User: The target is toxin CcdB from Caulobacteraceae.

Target sequence: MGDASRTHRPVRHLWRRPPQLVIRQFDIIENPSPRSRQIAPYLVLVQSHLYDEGPTAVVAPLLDMPEPARVTRVSLSVQFDGKPYLLMLSELGSVERRTLGRSLGSLRDREDDIRRALDRLFTGF

Starting minibinder sequence: SPGLKLYGPYKNEDDWLISMFTPLLKDAIAEGDEELIRILLSKLRRVFPGNPEAIEEVLRRVAQ

Predicted structure:
Amino acid sequence: MGDASRTHRPVRHLWRRPPQLVIRQFDIIENPSPRSRQIAPYLVLVQSHLYDEGPTAVVAPLLDMPEPARVTRVSLSVQFDGKPYLLMLSELGSVERRTLGRSLGSLRDREDDIRRALDRLFTGF
Amino acid sequence: SPGLKLYGPYKNEDDWLISMFTPLLKDAIAEGDEELIRILLSKLRRVFPGNPEAIEEVLRRVAQ
């Protein structure tokens, strides 16, 4: 036994420790690429956190466009930090998870709009 | 590391960026939004400095 009191101490401290810093579905993360950050400063995680053990994560870009670029059936105008951005759900990318940083916020309050747009993307309706 | 490593469906970050610009520029052209077209082309040149082939690829896809 390396660590004493595992059954007694870890259970209590696990319940009271700060939550693990885990990015979850619809979280907004800074785009780690200096180049693509120039048009897409943020990425939004669209993959469920239940699949977060793999090396990749599916993201959509959040674009810094002037006075909302034309909203399409597969893109959304969203607010973040008091400013509008364009979420391009047609431009999903699978990226290396370890390059993604901490959550800066969430678009969970737009879940229904995002799910409808993804449905249109994949079914054409 | 310089840039975002992609595992798909895009080959690399250049391919992803070209894909982002294509529908935006296509829609702006279809709507006749000349100011947005100018803004998009300016952003495209900024993202691909000195790379006319990337701009031509976007325009080629828009024309399809």

All structures and binding effects discussed here come from computation rather than measurement.

Determine whether binding rises after the binder mutations P9V and L17E.

Reply: No, it is predicted to fall sharply. Binder Glu17 keeps the leucine's contact with target Ser36 and adds a salt bridge to target Arg35, but binder Val47 loses its backbone hydrogen bond to that arginine. Binder Val9 loses the proline's faint contacts. A new salt bridge does not guarantee a gain, and the starting design remains the incumbent.

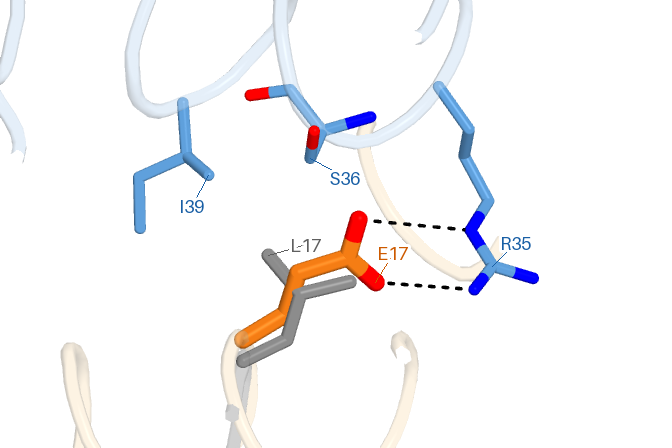
L17E beside target Arg35, Ser36 and Ile39, with the old side chain gray, the new one orange and target residues blue. Each close-up shows one of several predicted models, with close polar atoms joined by dashes; the discussion ignores those that don't recur across predictions.

User: Were the binder to carry Y10W, W16V and R46Q, how would it fare?

Reply: Likely far worse than the incumbent. Binder Trp16 lies against target Val59, Pro61 and Gly93 and hydrogen-bonds to the Glu91 backbone, whereas the small valine makes no steady contact. Binder Tyr10's hydrogen bond to target Glu91 also goes, and the binder shifts. Position 46 stays peripheral, so the other two mutations are likelier causes.

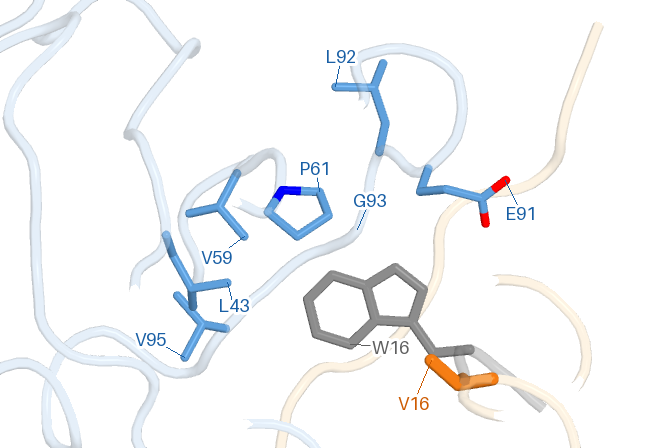
W16V with target Val59, Pro61, Glu91 and Gly93.

User: Does combining E13Q, D27A and L40K sacrifice binding strength?

Reply: Yes, predicted strength drops greatly, and no reliable bound arrangement emerges. In the incumbent, binder Glu13 hydrogen-bonds to target Ser33 and Ser36, and binder Leu40 rests on target Met65. Putting a charge against that methionine may be costly, though its effect is not isolated.

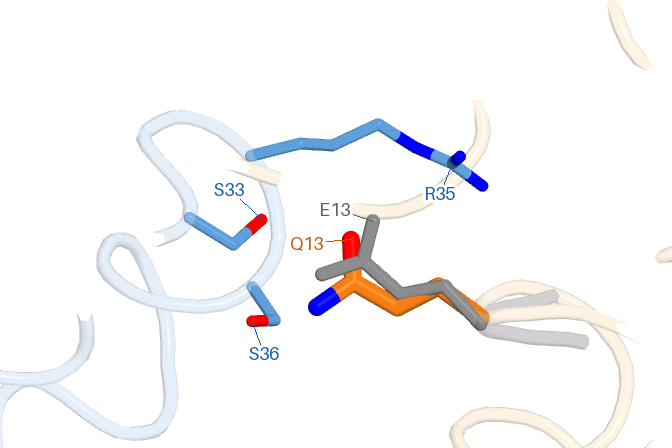
E13Q laid onto the incumbent's pose, near target Ser33, Arg35 and Ser36.

User: Is the E13H, L40V, F48Q variant worth pursuing for binding?

Reply: No, it is expected to bind far worse and cannot be placed with confidence. It alters the binder side chains that meet target Ser33 and Ser36, Met65, and Arg35, respectively, so several supports may weaken together.

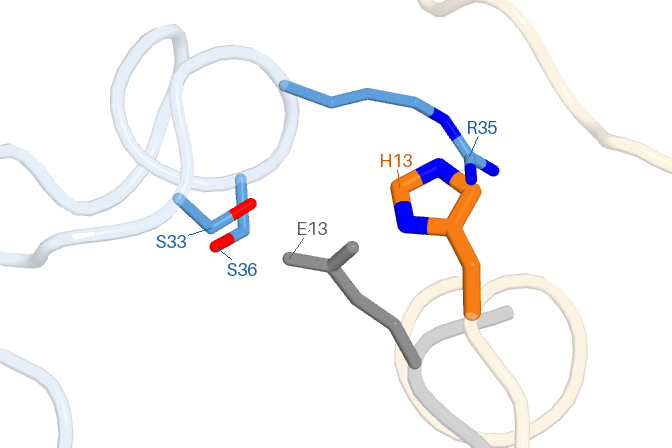
E13H overlaid on the incumbent's pose, with target Ser33, Arg35 and Ser36.

User: Determine whether binding rises after L4K, G8K and E13L.

Reply: No, it falls steeply in the prediction. Binder Leu4 nestles against target Pro32, Leu43 and Val95, and binder Gly8 pairs with the backbone of target Ser94; neither lysine holds a contact. Binder Leu13 touches target Pro32 and Ser33, but its side chain cannot hydrogen-bond as glutamate does. The binder moves, and its Tyr7 loses hold of target Thr56 and Ser94.

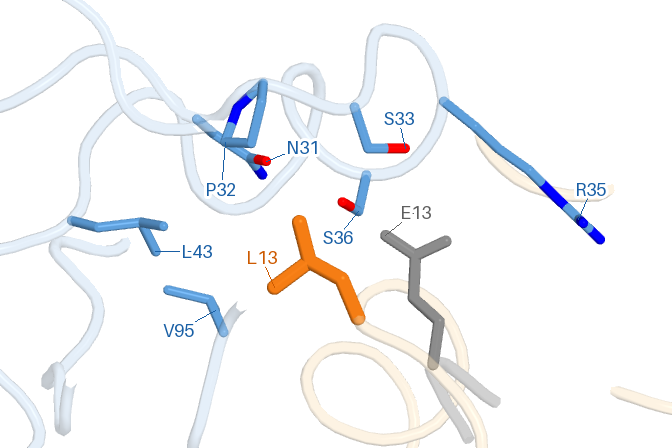
E13L among target Pro32, Ser33, Arg35 and Ser36.

User: How would a binder carrying D14Q, W16M and F21G compare with the incumbent?

Reply: Likely much worse, with no trustworthy pose. The mutations remove binder Asp14's charge, which pairs with target Arg35, and two aromatic rings that cover target Pro61 and Ile39. Glycine may also loosen the binder's first helix.

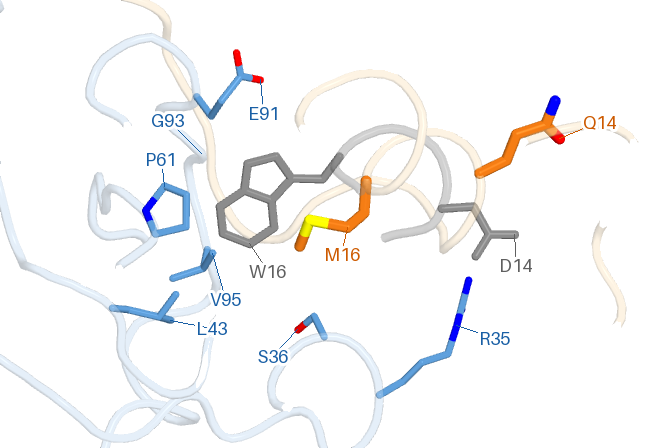
W16M and D14Q laid onto the incumbent's pose, near target Arg35, Pro61 and Glu91.

User: Does W16I with M20Y sacrifice binding strength?

Reply: Yes, modelled strength is sacrificed. Binder Tyr20 keeps the methionine's partners, target Pro61 and Glu91, and adds Ala40 and Leu63. However, binder Ile16 retains none of the tryptophan's contacts, and the pose changes. Broader packing at position 20 apparently cannot make up for the missing ring.

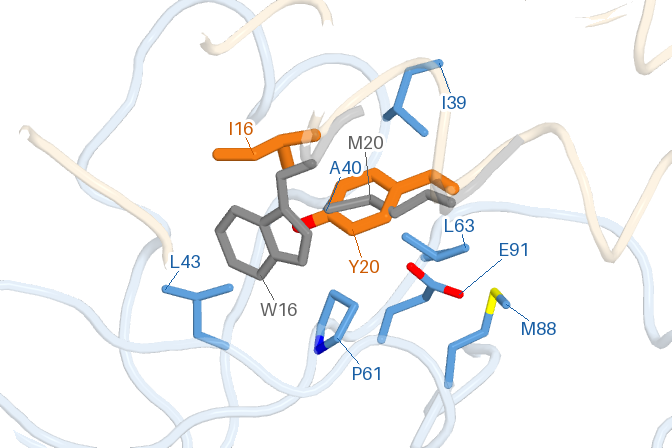
M20Y and W16I with target Ala40, Pro61, Leu63 and Glu91.

User: Is the G8F, V47P variant worth pursuing?

Reply: Not for binding, which is predicted to be about unchanged. Binder Phe8 keeps the backbone hydrogen bond to target Ser94, and binder Pro47 keeps the one to target Arg35 while also touching Ile39. Both positions bond through the main chain, which may explain their tolerance. The starting design stays.

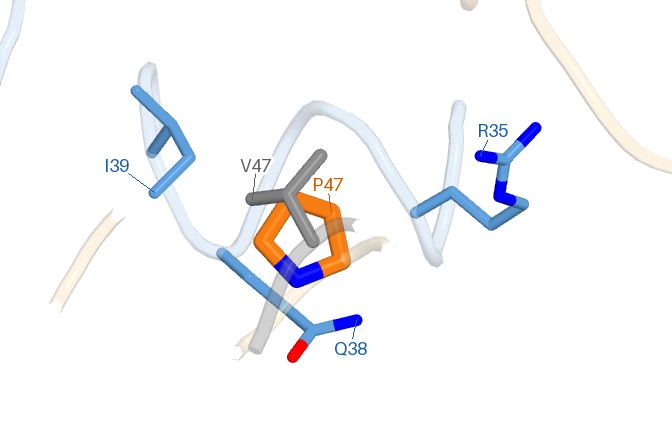
V47P beside target Arg35, Gln38 and Ile39.

User: Determine whether binding rises after L40P and F48Y.

Reply: No, computed binding falls. Binder Pro40 still meets target Met65, but binder Tyr48 only grazes target Arg35, where phenylalanine packs, and binder Val47 loses its bond to that arginine. Proline may distort the second helix, or the added hydroxyl may fit poorly.

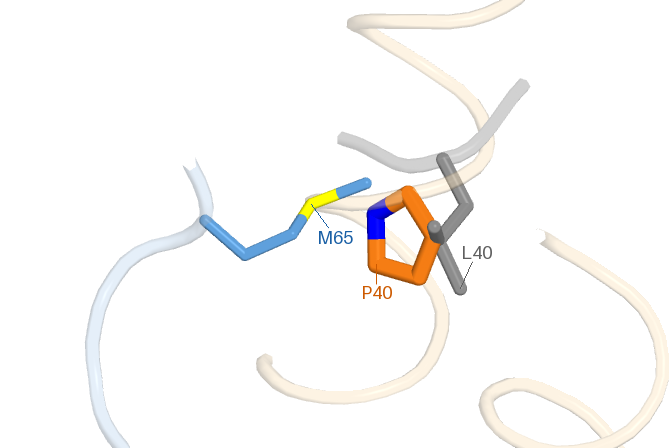
L40P next to target Met65.

User: Were the binder to carry M20L and E31L, how would it fare?

Reply: Likely on par with the incumbent, so neither mutation is kept. Binder Leu20 trades target Pro61 for Ile39 and Leu63, remaining in hydrophobic company. Binder Leu31 gives up the salt bridge to target Arg70, suggesting that this bridge is worth little or that its loss is offset.

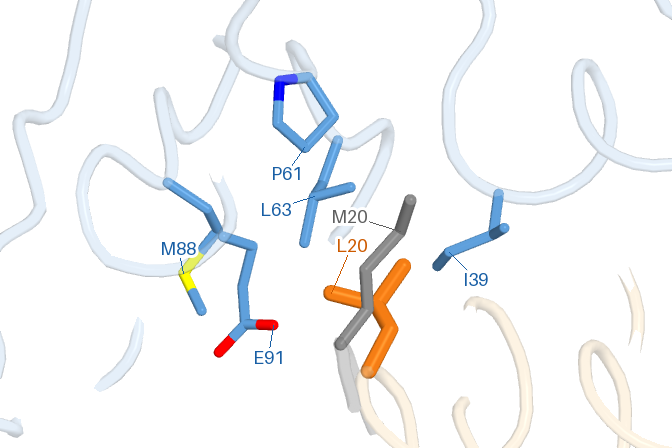
M20L among target Ile39, Pro61, Leu63 and Glu91.

User: Does Y10K with D27S sacrifice binding strength?

Reply: No, predicted strength improves, and this variant becomes the incumbent. In a binder loop, Lys10 replaces tyrosine's hydrogen bond to target Glu91 with a salt bridge. Binder Ser27 has no steady contact, where aspartate only brushes target Thr72. The new charge pair is a plausible cause, although the two mutations are not tested apart.

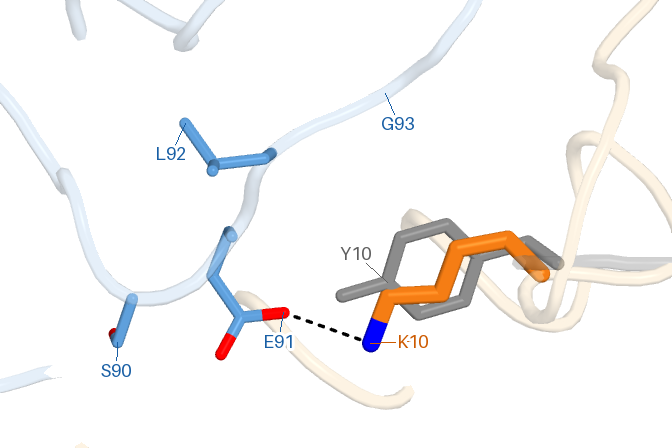
Y10K with target Ser90, Glu91, Leu92 and Gly93.

User: Is adding L4F, K5Y and D14E worth pursuing for binding?

Reply: No, it is modelled to bind worse, in a shifted pose. Binder Phe4 loses the leucine's packing against target Pro32 and Val95, and binder Tyr5 loses the lysine's light contacts. Binder Glu14 keeps aspartate's charge but not its salt bridge to target Arg35. Size and reach may matter as much as chemical class.

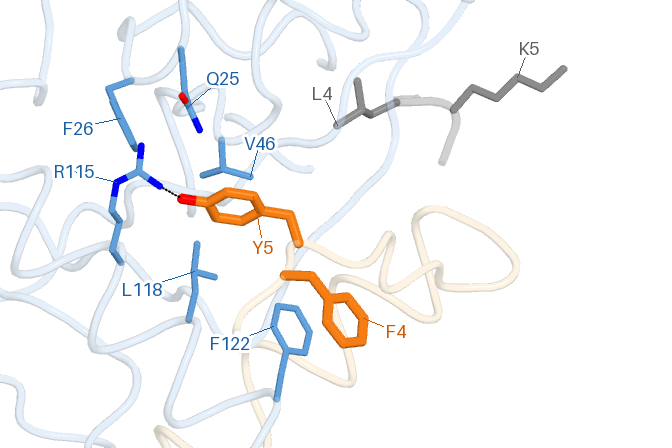
L4F and K5Y, with the old binder laid onto the new pose, and target Gln25, Phe26, Val46, Arg115, Leu118 and Phe122.

User: Determine whether binding rises after L4S and M20K.

Reply: No, it is predicted to fall heavily, leaving no dependable pose. Binder Leu4 normally covers target Pro32 and Val95, and binder Met20 lies on target Pro61 and Glu91. Polar replacements probably suit these largely nonpolar contacts badly, even with a glutamate near the lysine.

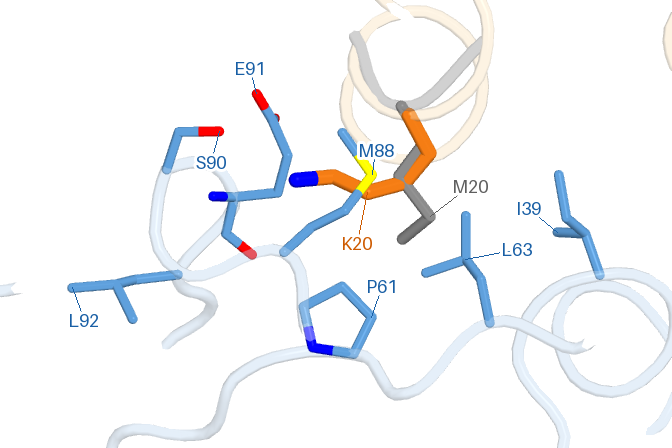
M20K superposed on the incumbent's pose, near target Pro61, Leu63 and Glu91.

User: How would the binder fare with L24Y and F48I?

Reply: Likely worse than the incumbent. Binder Tyr24 reaches beyond target Met88 to a patch including Leu63, Met65 and Pro68, while binder Ile48 largely loses touch with target Arg35. Losing the flat ring against arginine may outweigh the added packing, or tyrosine may be awkward to bury.

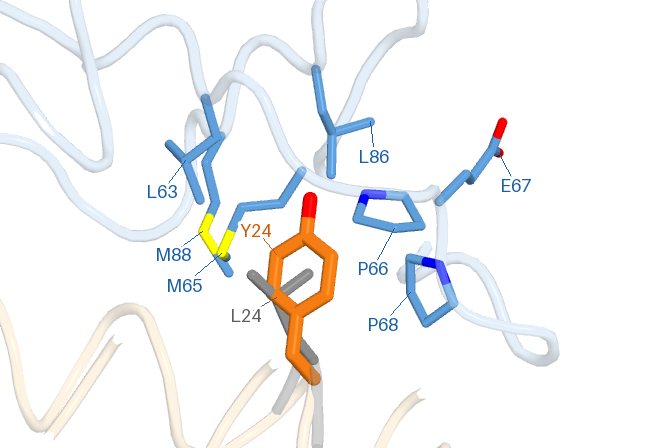
L24Y among target Leu63, Met65, Pro68, Leu86 and Met88.

User: Do W16K, L17R and S19N sacrifice binding strength?

Reply: Yes, a great deal by the prediction, and the binder has no convincing placement. The mutations replace the tryptophan on target Pro61, the leucine on target Ser36 and the serine bonded to target Glu91. Lost packing and added positive charge near target Arg35 could both contribute.

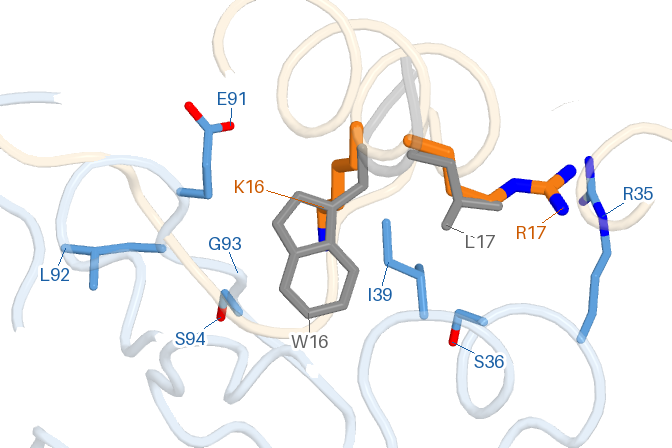
W16K and L17R laid onto the incumbent's pose, with target Arg35, Ser36, Glu91 and Gly93.

User: Is the K5R, M20I, A28Y variant worth pursuing for binding?

Reply: Yes, it is predicted to bind better and becomes the incumbent. Where binder Ala28 has no steady contact, Tyr28 extends from the first helix onto target Met65 and Pro68 and hydrogen-bonds to the Pro66 backbone. A ring tipped with a hydroxyl suits this loop's nonpolar side chains and available backbone. Binder Ile20 adds target Leu63 to the methionine's contacts, while binder Arg5 stays marginal. The contacts point to positions 28 and 20 without separating their effects.

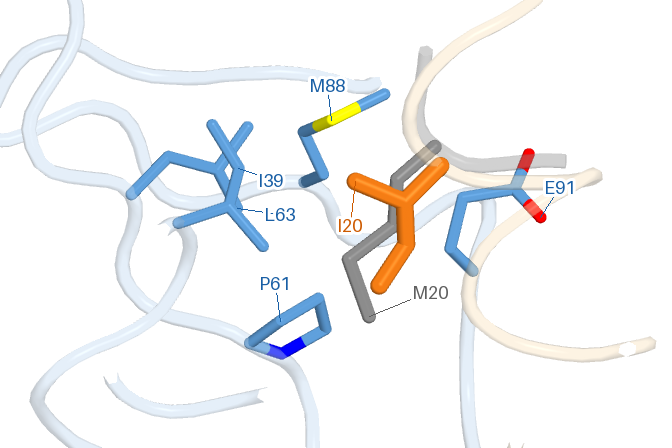
M20I with target Ile39, Pro61, Leu63, Met88 and Glu91.

User: Determine whether binding rises after L24F, E31R and R46H.

Reply: No, computed binding falls a long way. Binder Phe24 leaves target Pro68 for Leu63, Val71 and Leu86. Binder Arg31 pairs with target Glu67 but abandons glutamate's hydrogen bonds to the backbone of target Ala69 and Arg70. Binder His46 loses arginine's bond to target Gln38, and binder Tyr7 loses its pairing with target Ser94. The losses are too widespread to pin on one mutation.

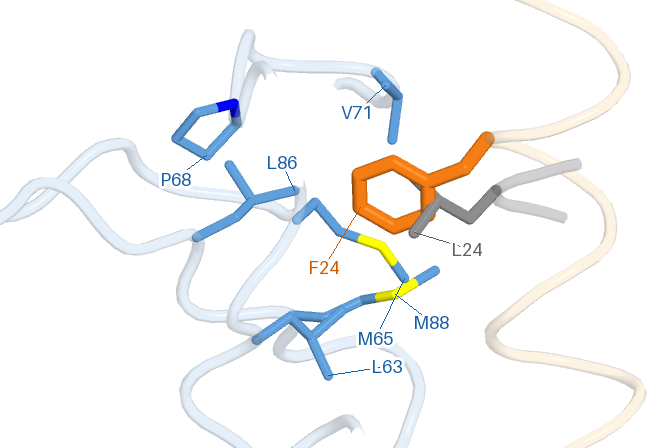
L24F among target Leu63, Met65, Pro68, Val71 and Leu86.

User: Were the binder to carry P23R and L36A, how would it fare?

Reply: Likely level with the incumbent, which is retained. Binder Arg23 turns proline's glancing contacts into packing against target Met88 and Ser90 and a salt bridge to Glu91. Binder Ala36 gives up most of leucine's contact with target Pro66. The effects may cancel, or both may be small.

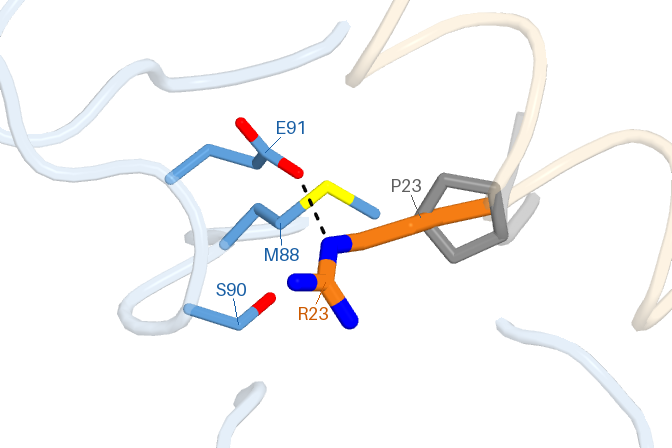
P23R beside target Met88, Ser90 and Glu91.

User: Do P2N, I20L and R46E sacrifice binding strength?

Reply: Yes, strength is expected to drop. Binder Leu20 lacks isoleucine's contact with target Leu63, and binder Glu46 loses arginine's hydrogen bond and packing with target Gln38. Binder Pro2 has little contact to lose. Since Leu20 appears in an earlier neutral variant, the charge reversal is a reasonable suspect, though unproven.

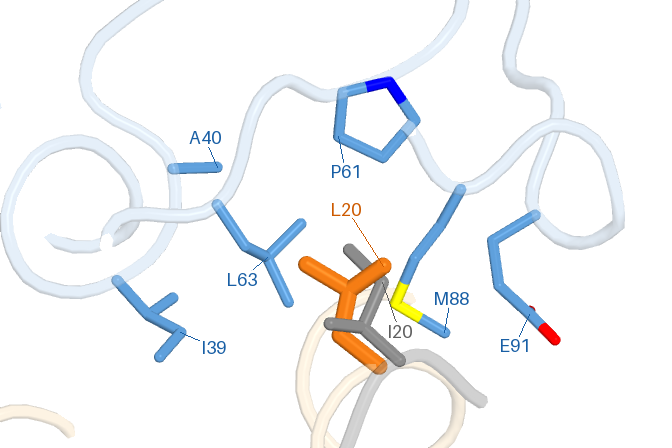
I20L with target Ile39, Pro61, Leu63 and Glu91.

User: Which design is best overall, and what does this target want from a binder?

Reply: The best carries K5R, Y10K, M20I, D27S and A28Y. It is predicted to bind far better than the start, with a confidently modelled interface.

Final sequence: SPGLRLYGPKKNEDDWLISIFTPLLKSYIAEGDEELIRILLSKLRRVFPGNPEAIEEVLRRVAQ

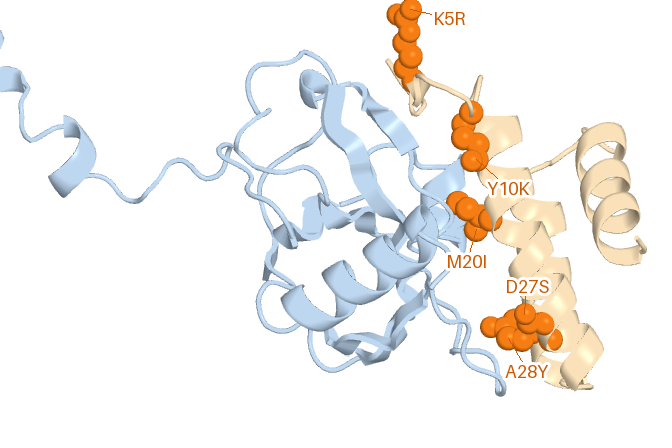
The whole final complex, with the target pale blue, the binder pale orange and side chains that differ from the start as orange spheres.

The predictions favor a hydrophobic face on the binder's first helix: Trp16 against target Leu43 and Pro61, Ile20 against target Pro61 and Leu63, and Phe21 against target Ile39. Further along, binder Leu24 and Tyr28 cover target Met65 and Pro68, with binder Leu40 supporting from the second helix. Near the binder's start, Leu4 fills the patch around target Pro32 and Val95, and binder Tyr7 pairs backbone to backbone with target Ser94.

Around this core, they favor matched polar groups. Acidic binder residues 13 and 14 face target Arg35, which also rests against binder Phe48. Binder Ser19 bonds to target Glu91, binder Glu31 to the backbone of target Ala69 and Arg70, and binder Arg46 to target Gln38. Binder Lys10 arrives with a predicted gain, although its salt bridge is not among the final design's steady contacts.

The predictions disfavor variants that replace binder Trp16, Leu4, Glu13 or Phe48, put charges on hydrophobic contacts, or introduce glycine or proline in the middle of a helix. These mutations all come in combinations, so each individual preference is an inference. Added contacts are most promising when the existing anchors and the pose stay in place.